Nanobody designs against a stress response protein-like protein

The target is a stress response protein-like protein, or possibly one domain of it: MKVLLGIGGSDDSIRALEKTVERAANAGDDLTVAIVDNPAVERSHEDIESKVEEVLDERGVDAAVRHLDGDPGSALVDLAENEGFEQLVLGGGETSPMGKIQIGNIAEFVLLNSHVTVTLVR

The starting nanobody, numbered sequentially along its chain, is: QVQLQESGGGLVQAGGSLRLSCAASGNTDSIIAYGWYRQAPGKEREFVAGIFSSGSTYYADSVKGRFTISRDNAKNTVYLQMNSLKPEDTAVYYCAVLPETGTNLRGNPGYWGQGTQVTVSS

Structure prediction before any mutation:
């Protein structure tokens, strides 16, 4: 499967990275990791990329790594659609103390605007 | 899985109001969002309004300011308040739910209700 993973460096996106790389290793997915800006996160793109490469190396997965500028939701949707990805994967947010799933604004935008199948991973 | 039951449709004069309800049952803990869609005769099904678990709401341009989506947190029930109805709002209205995997709000939300007819006479 041709899979695009979008990450901004939040904890839920790092969990999504680990699970998506594991799936790619097991299923033989054609994985691309897109690093996007997330204003709520203090991590640099360089630090996120280092984490991405660490996870890829641990599982023996080759994946393209991309850095996207501009509005993260628009950039992810455009990339997924323009380059023919079959699935767009994002972090699935956190469960609140009340048991509700709380997803981020990037994920809400992508869910509203994507024609590509979107998978949220927690 | 999730079962959806819509109610509240009917015949109303232009300028009038209706309130649609959608009650969800089954595996409701995994619901990320609820959506309302509509399909007029001879047209494709279109997005009308959505509400995410965060409380964020979104509307198609054609209904902004006239329609309000809301949710009863305790009852897994979503509502569509439709005010200032026009003949062009005539359609079958569908409730849909967005689970956390394999979906999008553009046309593949995951689970659909059976629909309720809304007819607006001039």
């Amino acid at each position: 499967m041709k899979v695009l993973l979008g990450i901004g460096g939040s904890d839920d996106s790092i969990r999504a990275l680990e699970k998506t790389v594991e799936r790619a290793a097991n299923a033989g997915d054609d994985l691309t990791v897109a690093i996007v800006d997330n204003p709520a996160v203090e991590r640099s793109h360089e630090d996120i990329e280092s984490k991405v490469e660490e996870v890829l190396d641990e599982r023996g997965v080759d994946a393209a790594v991309r850095h996207l500028d501009g509005d993260p939701g628009s950039a992810l949707v455009d990339l997924a659609e323009n380059e023919g990805f079959e699935q767009l994967v994002l972090g699935g947010g956190e469960t609140s103390p009340m048991g509700k799933i709380q997803i981020g604004n990037i994920a809400e935008f992508v869910l509203l605007n994507s024609h590509v199948t979107v998978t949220l991973v927690r | 899985q999730v079962q959806l039951q819509e109610s509240g449709g009917g015949l109303v004069q232009a300028g009038g109001s209706l309130r649609l309800s959608c009650a969800a049952s089954g595996n409701t803990d995994s619901i990320i969002a609820y959506g309302w869609y509509r399909q007029a005769p001879g047209k494709e099904r279109e997005f009308v309004a959505g509400i995410f678990s965060s409380g964020s709401t979104y509307y198609a341009d054609s209904v902004k300011g006239r329609f309000t989506i809301s949710r009863d947190n305790a009852k897994n029930t979503v509502y569509l308040q439709m005010n200032s109805l026009k003949p062009e709002d005539t359609a079958v209205y569908y409730c849909a739910v967005l689970p956390e995997t394999g979906t999008n709000l553009r046309g593949n939300p995951g689970y659909w209700g059976q629909g309720t007819q809304v007819t607006v006479s001039s």

All structures and outcomes here are computed predictions, and none has been confirmed by experiment.

1. The first design makes the edit I32A in CDR1 of the starting nanobody, our initial template. Binder Ile32 rests against the target's Ile101 and Leu120. By the model, this design is less likely to bind. It has no reliable placement on the target, so new contacts cannot be read. Alanine is probably too short to reach this hydrophobic patch.

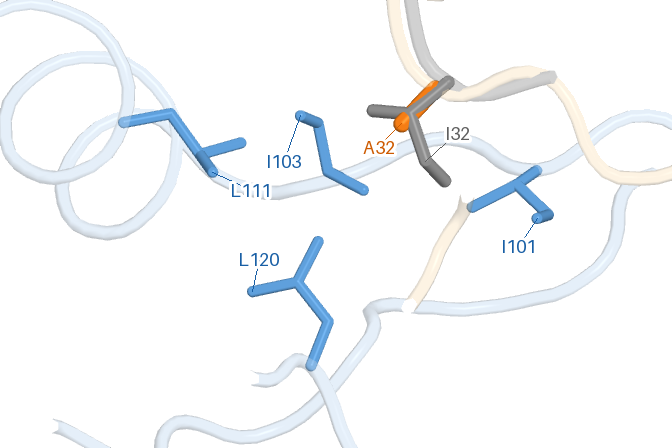
I32A near target Ile101, Ile103, Leu111 and Leu120, with the old side chain gray, the new one orange and target residues blue. In every panel, a dashed line is a polar contact in that particular model; some don't hold up in repeat predictions, and the text doesn't count them.

2. F52M changes CDR2, where binder Phe52 lies against target Ile103, Glu108, Leu111 and Leu112. The edit is predicted to impair binding, and the complex becomes uncertain. Methionine is also hydrophobic, but its flexible chain may be a poor substitute for a broad, rigid ring.

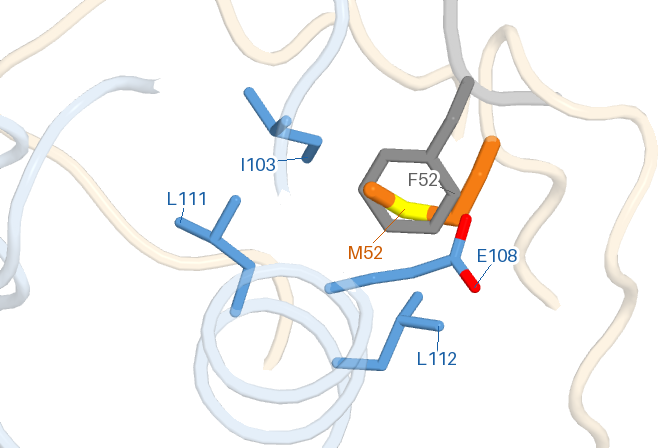
F52M beside target Ile103, Glu108, Leu111 and Leu112.

3. F52L puts leucine in place of the same ring, on the same largely nonpolar patch. The model rates binding as less likely and settles on no clear arrangement. Hydrophobicity alone seems insufficient here, which suggests that the size or flat shape of phenylalanine matters.

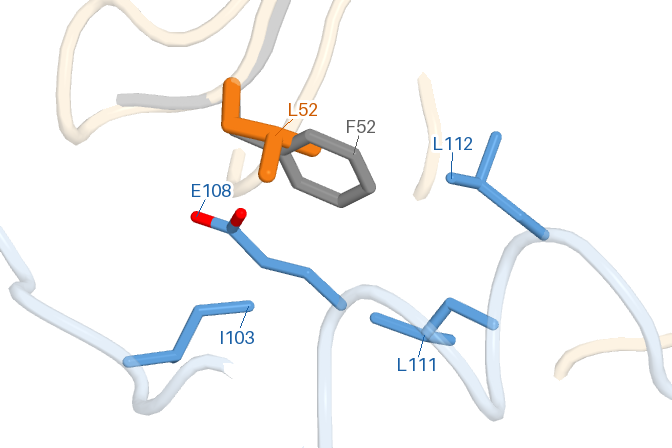
F52L overlaid on the template's pose, with target Ile103, Glu108, Leu111 and Leu112.

4. This design combines S56Y, E100D and T101D. Binder Ser56 hydrogen-bonds to target Glu108. In CDR3, Glu100 touches target Ile101, makes a backbone hydrogen bond with Leu120 and forms a salt bridge with Arg122, while binder Thr101 meets target Thr119. Predicted binding is impaired, with no dependable pose. The shorter aspartate might miss Arg122, or tyrosine might crowd Glu108, but the edits cannot be judged separately.

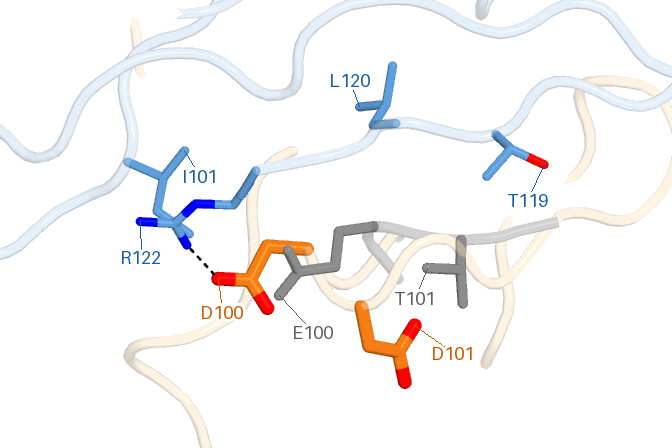
E100D and T101D near target Ile101, Thr119, Leu120 and Arg122.

5. I32R, F52D and L98M come together. Binder Ile32 and Phe52 cover the hydrophobic patches already described, and Leu98 grazes target Leu111. The design is less likely to bind, by the model, which cannot place it with confidence. Burying charges against nonpolar side chains is a plausible cost, and Asp52 could also repel target Glu108. No single edit is isolated.

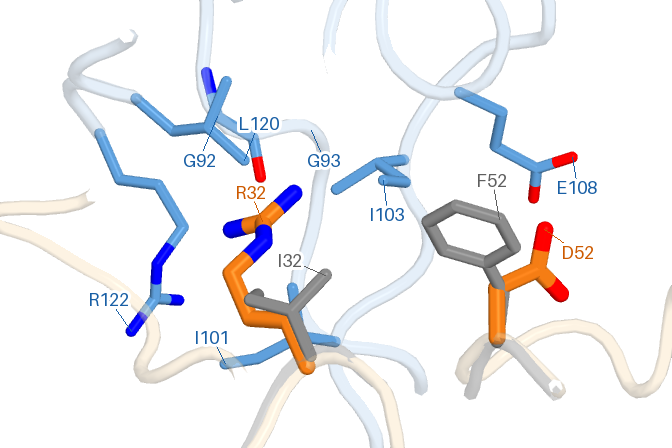
I32R and F52D overlaid on the template's pose, near target Ile101, Ile103, Glu108, Leu120 and Arg122.

6. D29S is paired with F52L. Binder Asp29 only brushes target Ile101, whereas Phe52 sits among Ile103, Glu108, Leu111 and Leu112. The pair is predicted to impair binding and leaves the pose unresolved. F52L does this by itself, so we learn only that D29S does not rescue it.

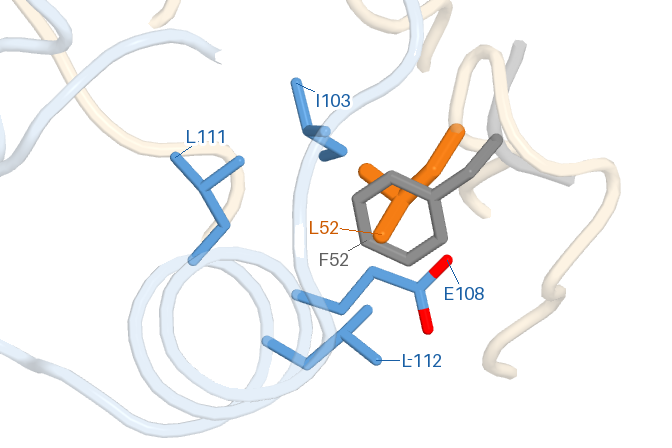
F52L with target Ile103, Glu108, Leu111 and Leu112.

7. Here F52L joins G102L and R106N. Besides the Phe52 patch, this involves binder Gly102, whose backbone hydrogen-bonds with that of target Val118, and Arg106, which lies along target Leu112 through His115. The model finds binding less likely and offers no trustworthy complex. Losing the ring could be explanation enough, leaving the effects of the CDR3 edits unknown.

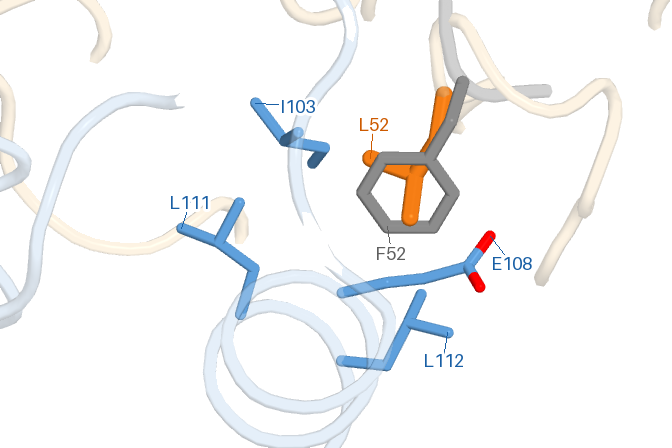
F52L among target Ile103, Glu108, Leu111 and Leu112.

8. N104S shortens binder Asn104, which touches target Ser114 and hydrogen-bonds to the backbone of Val116. Predicted binding is essentially unchanged, and the template stays. Ser104 touches target Leu111 and bonds to the backbone of Ser114. Elsewhere, binder Phe47 gains contact with target Leu112, while binder Glu100 loses its backbone bond with target Leu120. The gains and losses seem to balance.

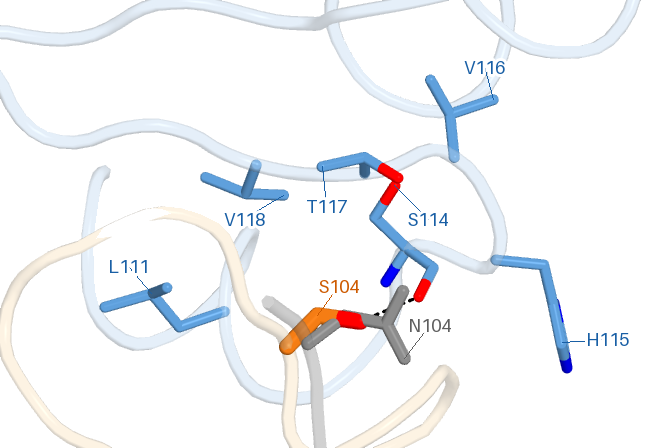
N104S beside target Leu111, Ser114, Val116 and Val118.

9. The edits are F52Y, S54T and E100P. Binder Phe52 and Ser54 both meet target Glu108, the serine through a hydrogen bond, and Glu100 engages target Ile101, Leu120 and Arg122. Together they are predicted to impair binding, and no convincing pose emerges. Proline removes both a charge and a backbone NH, and tyrosine brings a hydroxyl to a mostly nonpolar patch. Either could matter, as could the threonine.

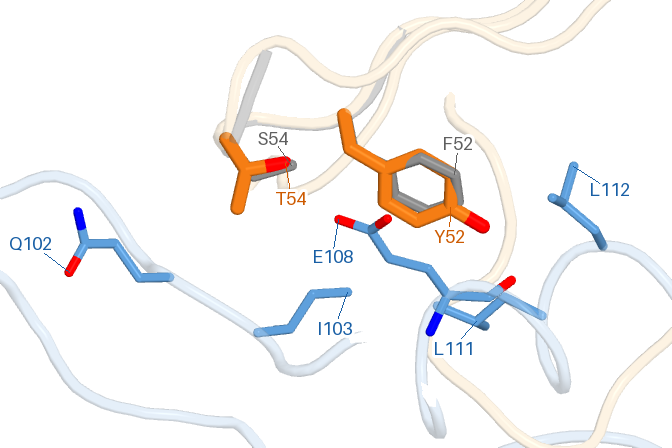
F52Y and S54T overlaid on the template's pose, near target Ile103, Glu108, Leu111 and Leu112.

10. This design carries I32M, N104T and L105V. Binder Ile32 contacts target Ile101 and Leu120, and Asn104 contacts Ser114 and Val116. Binder Leu105 touches target Leu112 and makes a backbone hydrogen bond with Leu111. By the model, the design is far more likely to bind, and it becomes the template. The nanobody shifts: Met32 meets target Ile103, while Thr104 and Val105 have no consistent contacts. In the framework, Tyr37 now hydrogen-bonds to the backbone of target Leu112, and Phe47 rests on Leu112 and Asn113. Binder Phe52 leaves target Ile103, and Ser53 and Ser54 lose their bonds to target Ile101 and Glu108, respectively. The gain may come from this new seating, but no one edit can take credit.

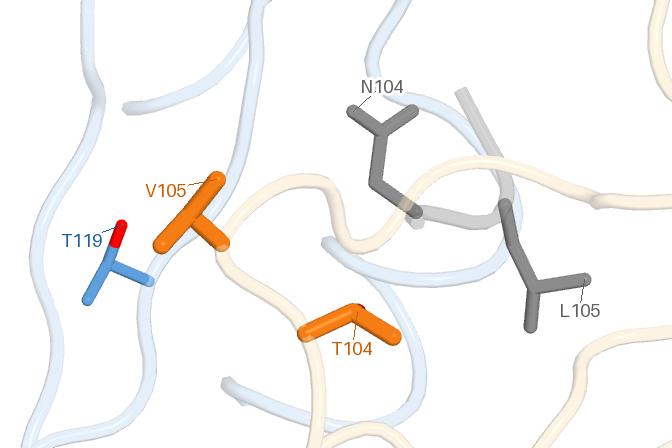
N104T and L105V near target Thr119, with the previous binder overlaid on the new pose.

11. Y34G removes a CDR1 ring that has only a glancing contact with target Leu112. The predicted loss of binding is large. Gly34 makes no consistent contact, and binder Ser54 regains its bond to target Glu108. These contacts do not explain the drop; perhaps the tyrosine supports the nanobody's own loops.

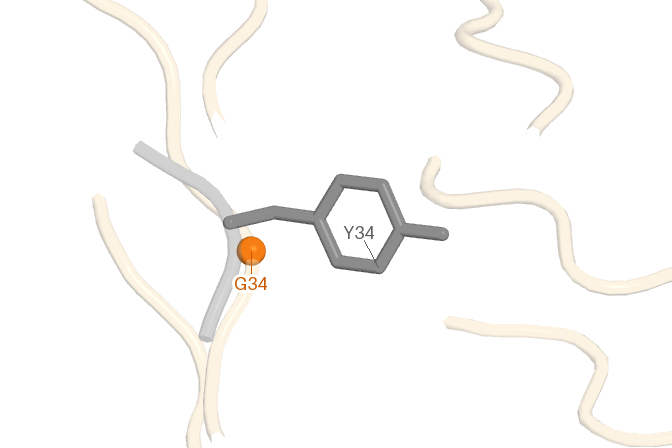
Y34G, with no target residue close enough to be drawn.

12. R106K exchanges one positive side chain for another at a binder position that has no stable target contact in the current template. The edit is predicted to improve binding, and this design becomes the template. Lys106 lies along target Asn113, Ser114 and His115 and hydrogen-bonds to the backbone of Asn113. Its slimmer tip may fit this turn better than arginine's broad guanidinium group.

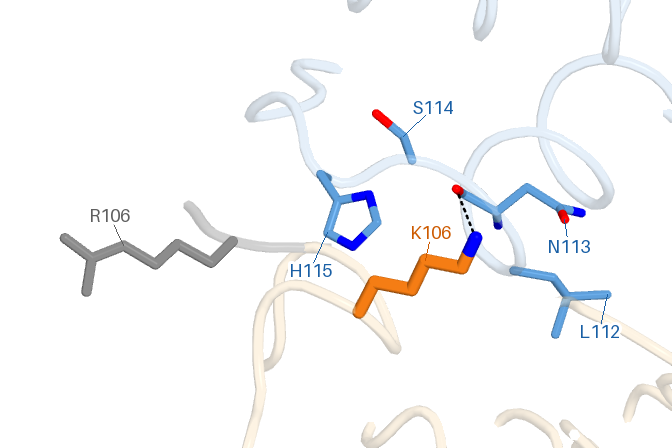
R106K beside target Leu112, Asn113, Ser114 and His115, with the previous binder overlaid on the new pose.

13. T103V swaps a hydroxyl for a methyl group on binder Thr103, which lightly touches target Leu111. The model makes this design much less likely to bind. The pose moves, leaving Val103 just brushing target Thr119. Binder Thr104 loses the contact and hydrogen bond it has with target Ser114 in the template, and binder Tyr58 leaves target Asn105. Since threonine and valine are similar in shape, the hydroxyl may help hold CDR3 in position.

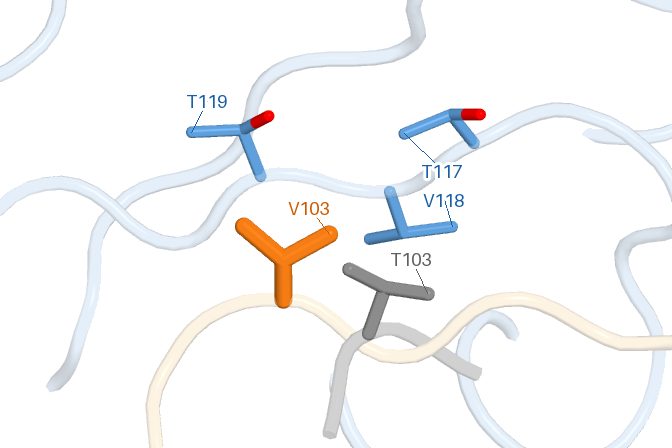
T103V near target Thr117, Val118 and Thr119, with the template overlaid on the new pose.

14. T104F enlarges binder Thr104, which in the present template nestles against target Leu111, Ser114 and Val118 and hydrogen-bonds to the Ser114 backbone. Binding is predicted to suffer. In a shifted pose, Phe104 reaches target Leu111 and Leu120 and makes a backbone bond with Val118, and binder Ser54 bonds to target Glu108. However, binder Val105 loses its hold on target Leu111 and Leu112, and Tyr58 loses target Asn105. The ring seems to find hydrophobic partners at the price of displacing its neighbors.

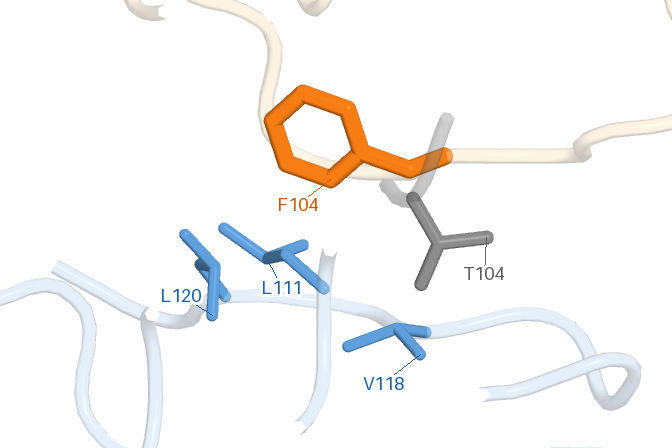
T104F with target Leu111, Val118 and Leu120, with the template overlaid on the new pose.

15. F52I returns to binder Phe52, which now lies against target Glu108 and Leu112. The edit is predicted to impair binding severely, and the placement becomes unreliable. Like methionine and leucine, isoleucine apparently cannot supply the ring's flat surface, which still seems necessary in the shifted pose.

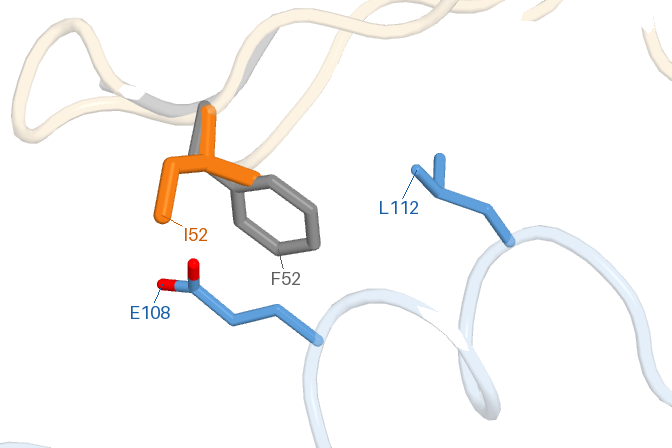
F52I overlaid on the template's pose, with target Glu108 and Leu112.

16. S54R and P109A are made together. Binder Ser54 is only just in contact with target Glu108, and Pro109 in CDR3 has no consistent target partner. This design is more likely to bind, by the model, and becomes the template. Arg54 forms a salt bridge with target Glu108 and a hydrogen bond with Asn105, while Ala109 remains without steady contact. The long, positive side chain is the likelier explanation, although removing proline could also help by changing the loop.

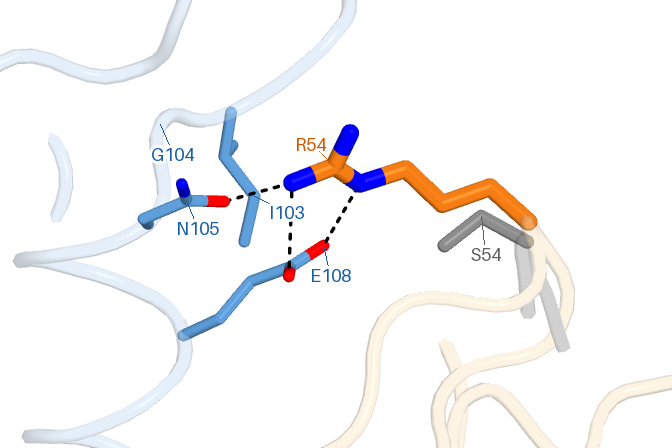
S54R near target Ile103, Gly104, Asn105 and Glu108.

17. This design combines G50I, F52E and T104Y. Binder Gly50 skims target Leu112, Phe52 covers Glu108 and Leu112, and Thr104 sits among Leu111, Ser114 and Val118. By the model, binding becomes far less likely, with no credible pose. Glutamate would replace the ring with a negative charge beside target Glu108, and the other edits add bulk where space may be limited. Their individual shares are unknown.

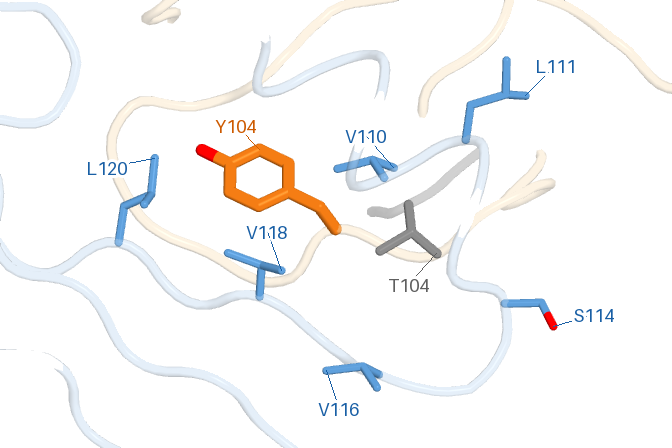
T104Y among target Leu111, Ser114, Val116, Val118 and Leu120.

The best overall is design 16, which carries I32M, S54R, N104T, L105V, R106K and P109A. It is predicted to be far more likely to bind than the starting nanobody, though the model is only moderately confident of its interface. Its sequence is: QVQLQESGGGLVQAGGSLRLSCAASGNTDSIMAYGWYRQAPGKEREFVAGIFSRGSTYYADSVKGRFTISRDNAKNTVYLQMNSLKPEDTAVYYCAVLPETGTTVKGNAGYWGQGTQVTVSS

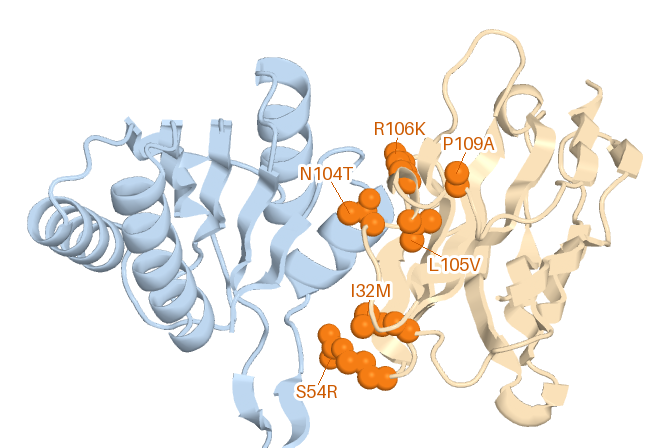
The final complex, with the target pale blue, the binder pale orange and side chains that differ from the start shown as orange spheres.

The predictions favor a binder that covers the target's helical stretch from Asn105 to Asn113 and the following residues out to Val118. Target Leu112 is the hub, met by the aromatic rings of binder Phe47, Phe52 and Tyr58 and by Val105, with Tyr37 bonding to its backbone. Binder Leu98 adds hydrophobic contact with target Leu111, and Tyr58 also touches target Phe109. Target Glu108 and Asn105 suit hydrogen-bond donors: binder Arg54 and Tyr58 engage both, and Ser56 bonds to Glu108.

In CDR3, the predictions favor a small polar residue such as threonine at 104, bonding to the backbone of target Ser114, and a backbone hydrogen bond from position 105 to target Leu111. At 106 they prefer lysine, lying along target Asn113 and His115. They argue against replacing binder Phe52 with an aliphatic side chain, cutting position 32 down to alanine in the starting pose, or placing a bulky ring at 104, and more tentatively against negative charge near target Glu108. They also favor keeping binder Tyr34 and Thr103, whose light contacts understate how much predicted binding depends on them.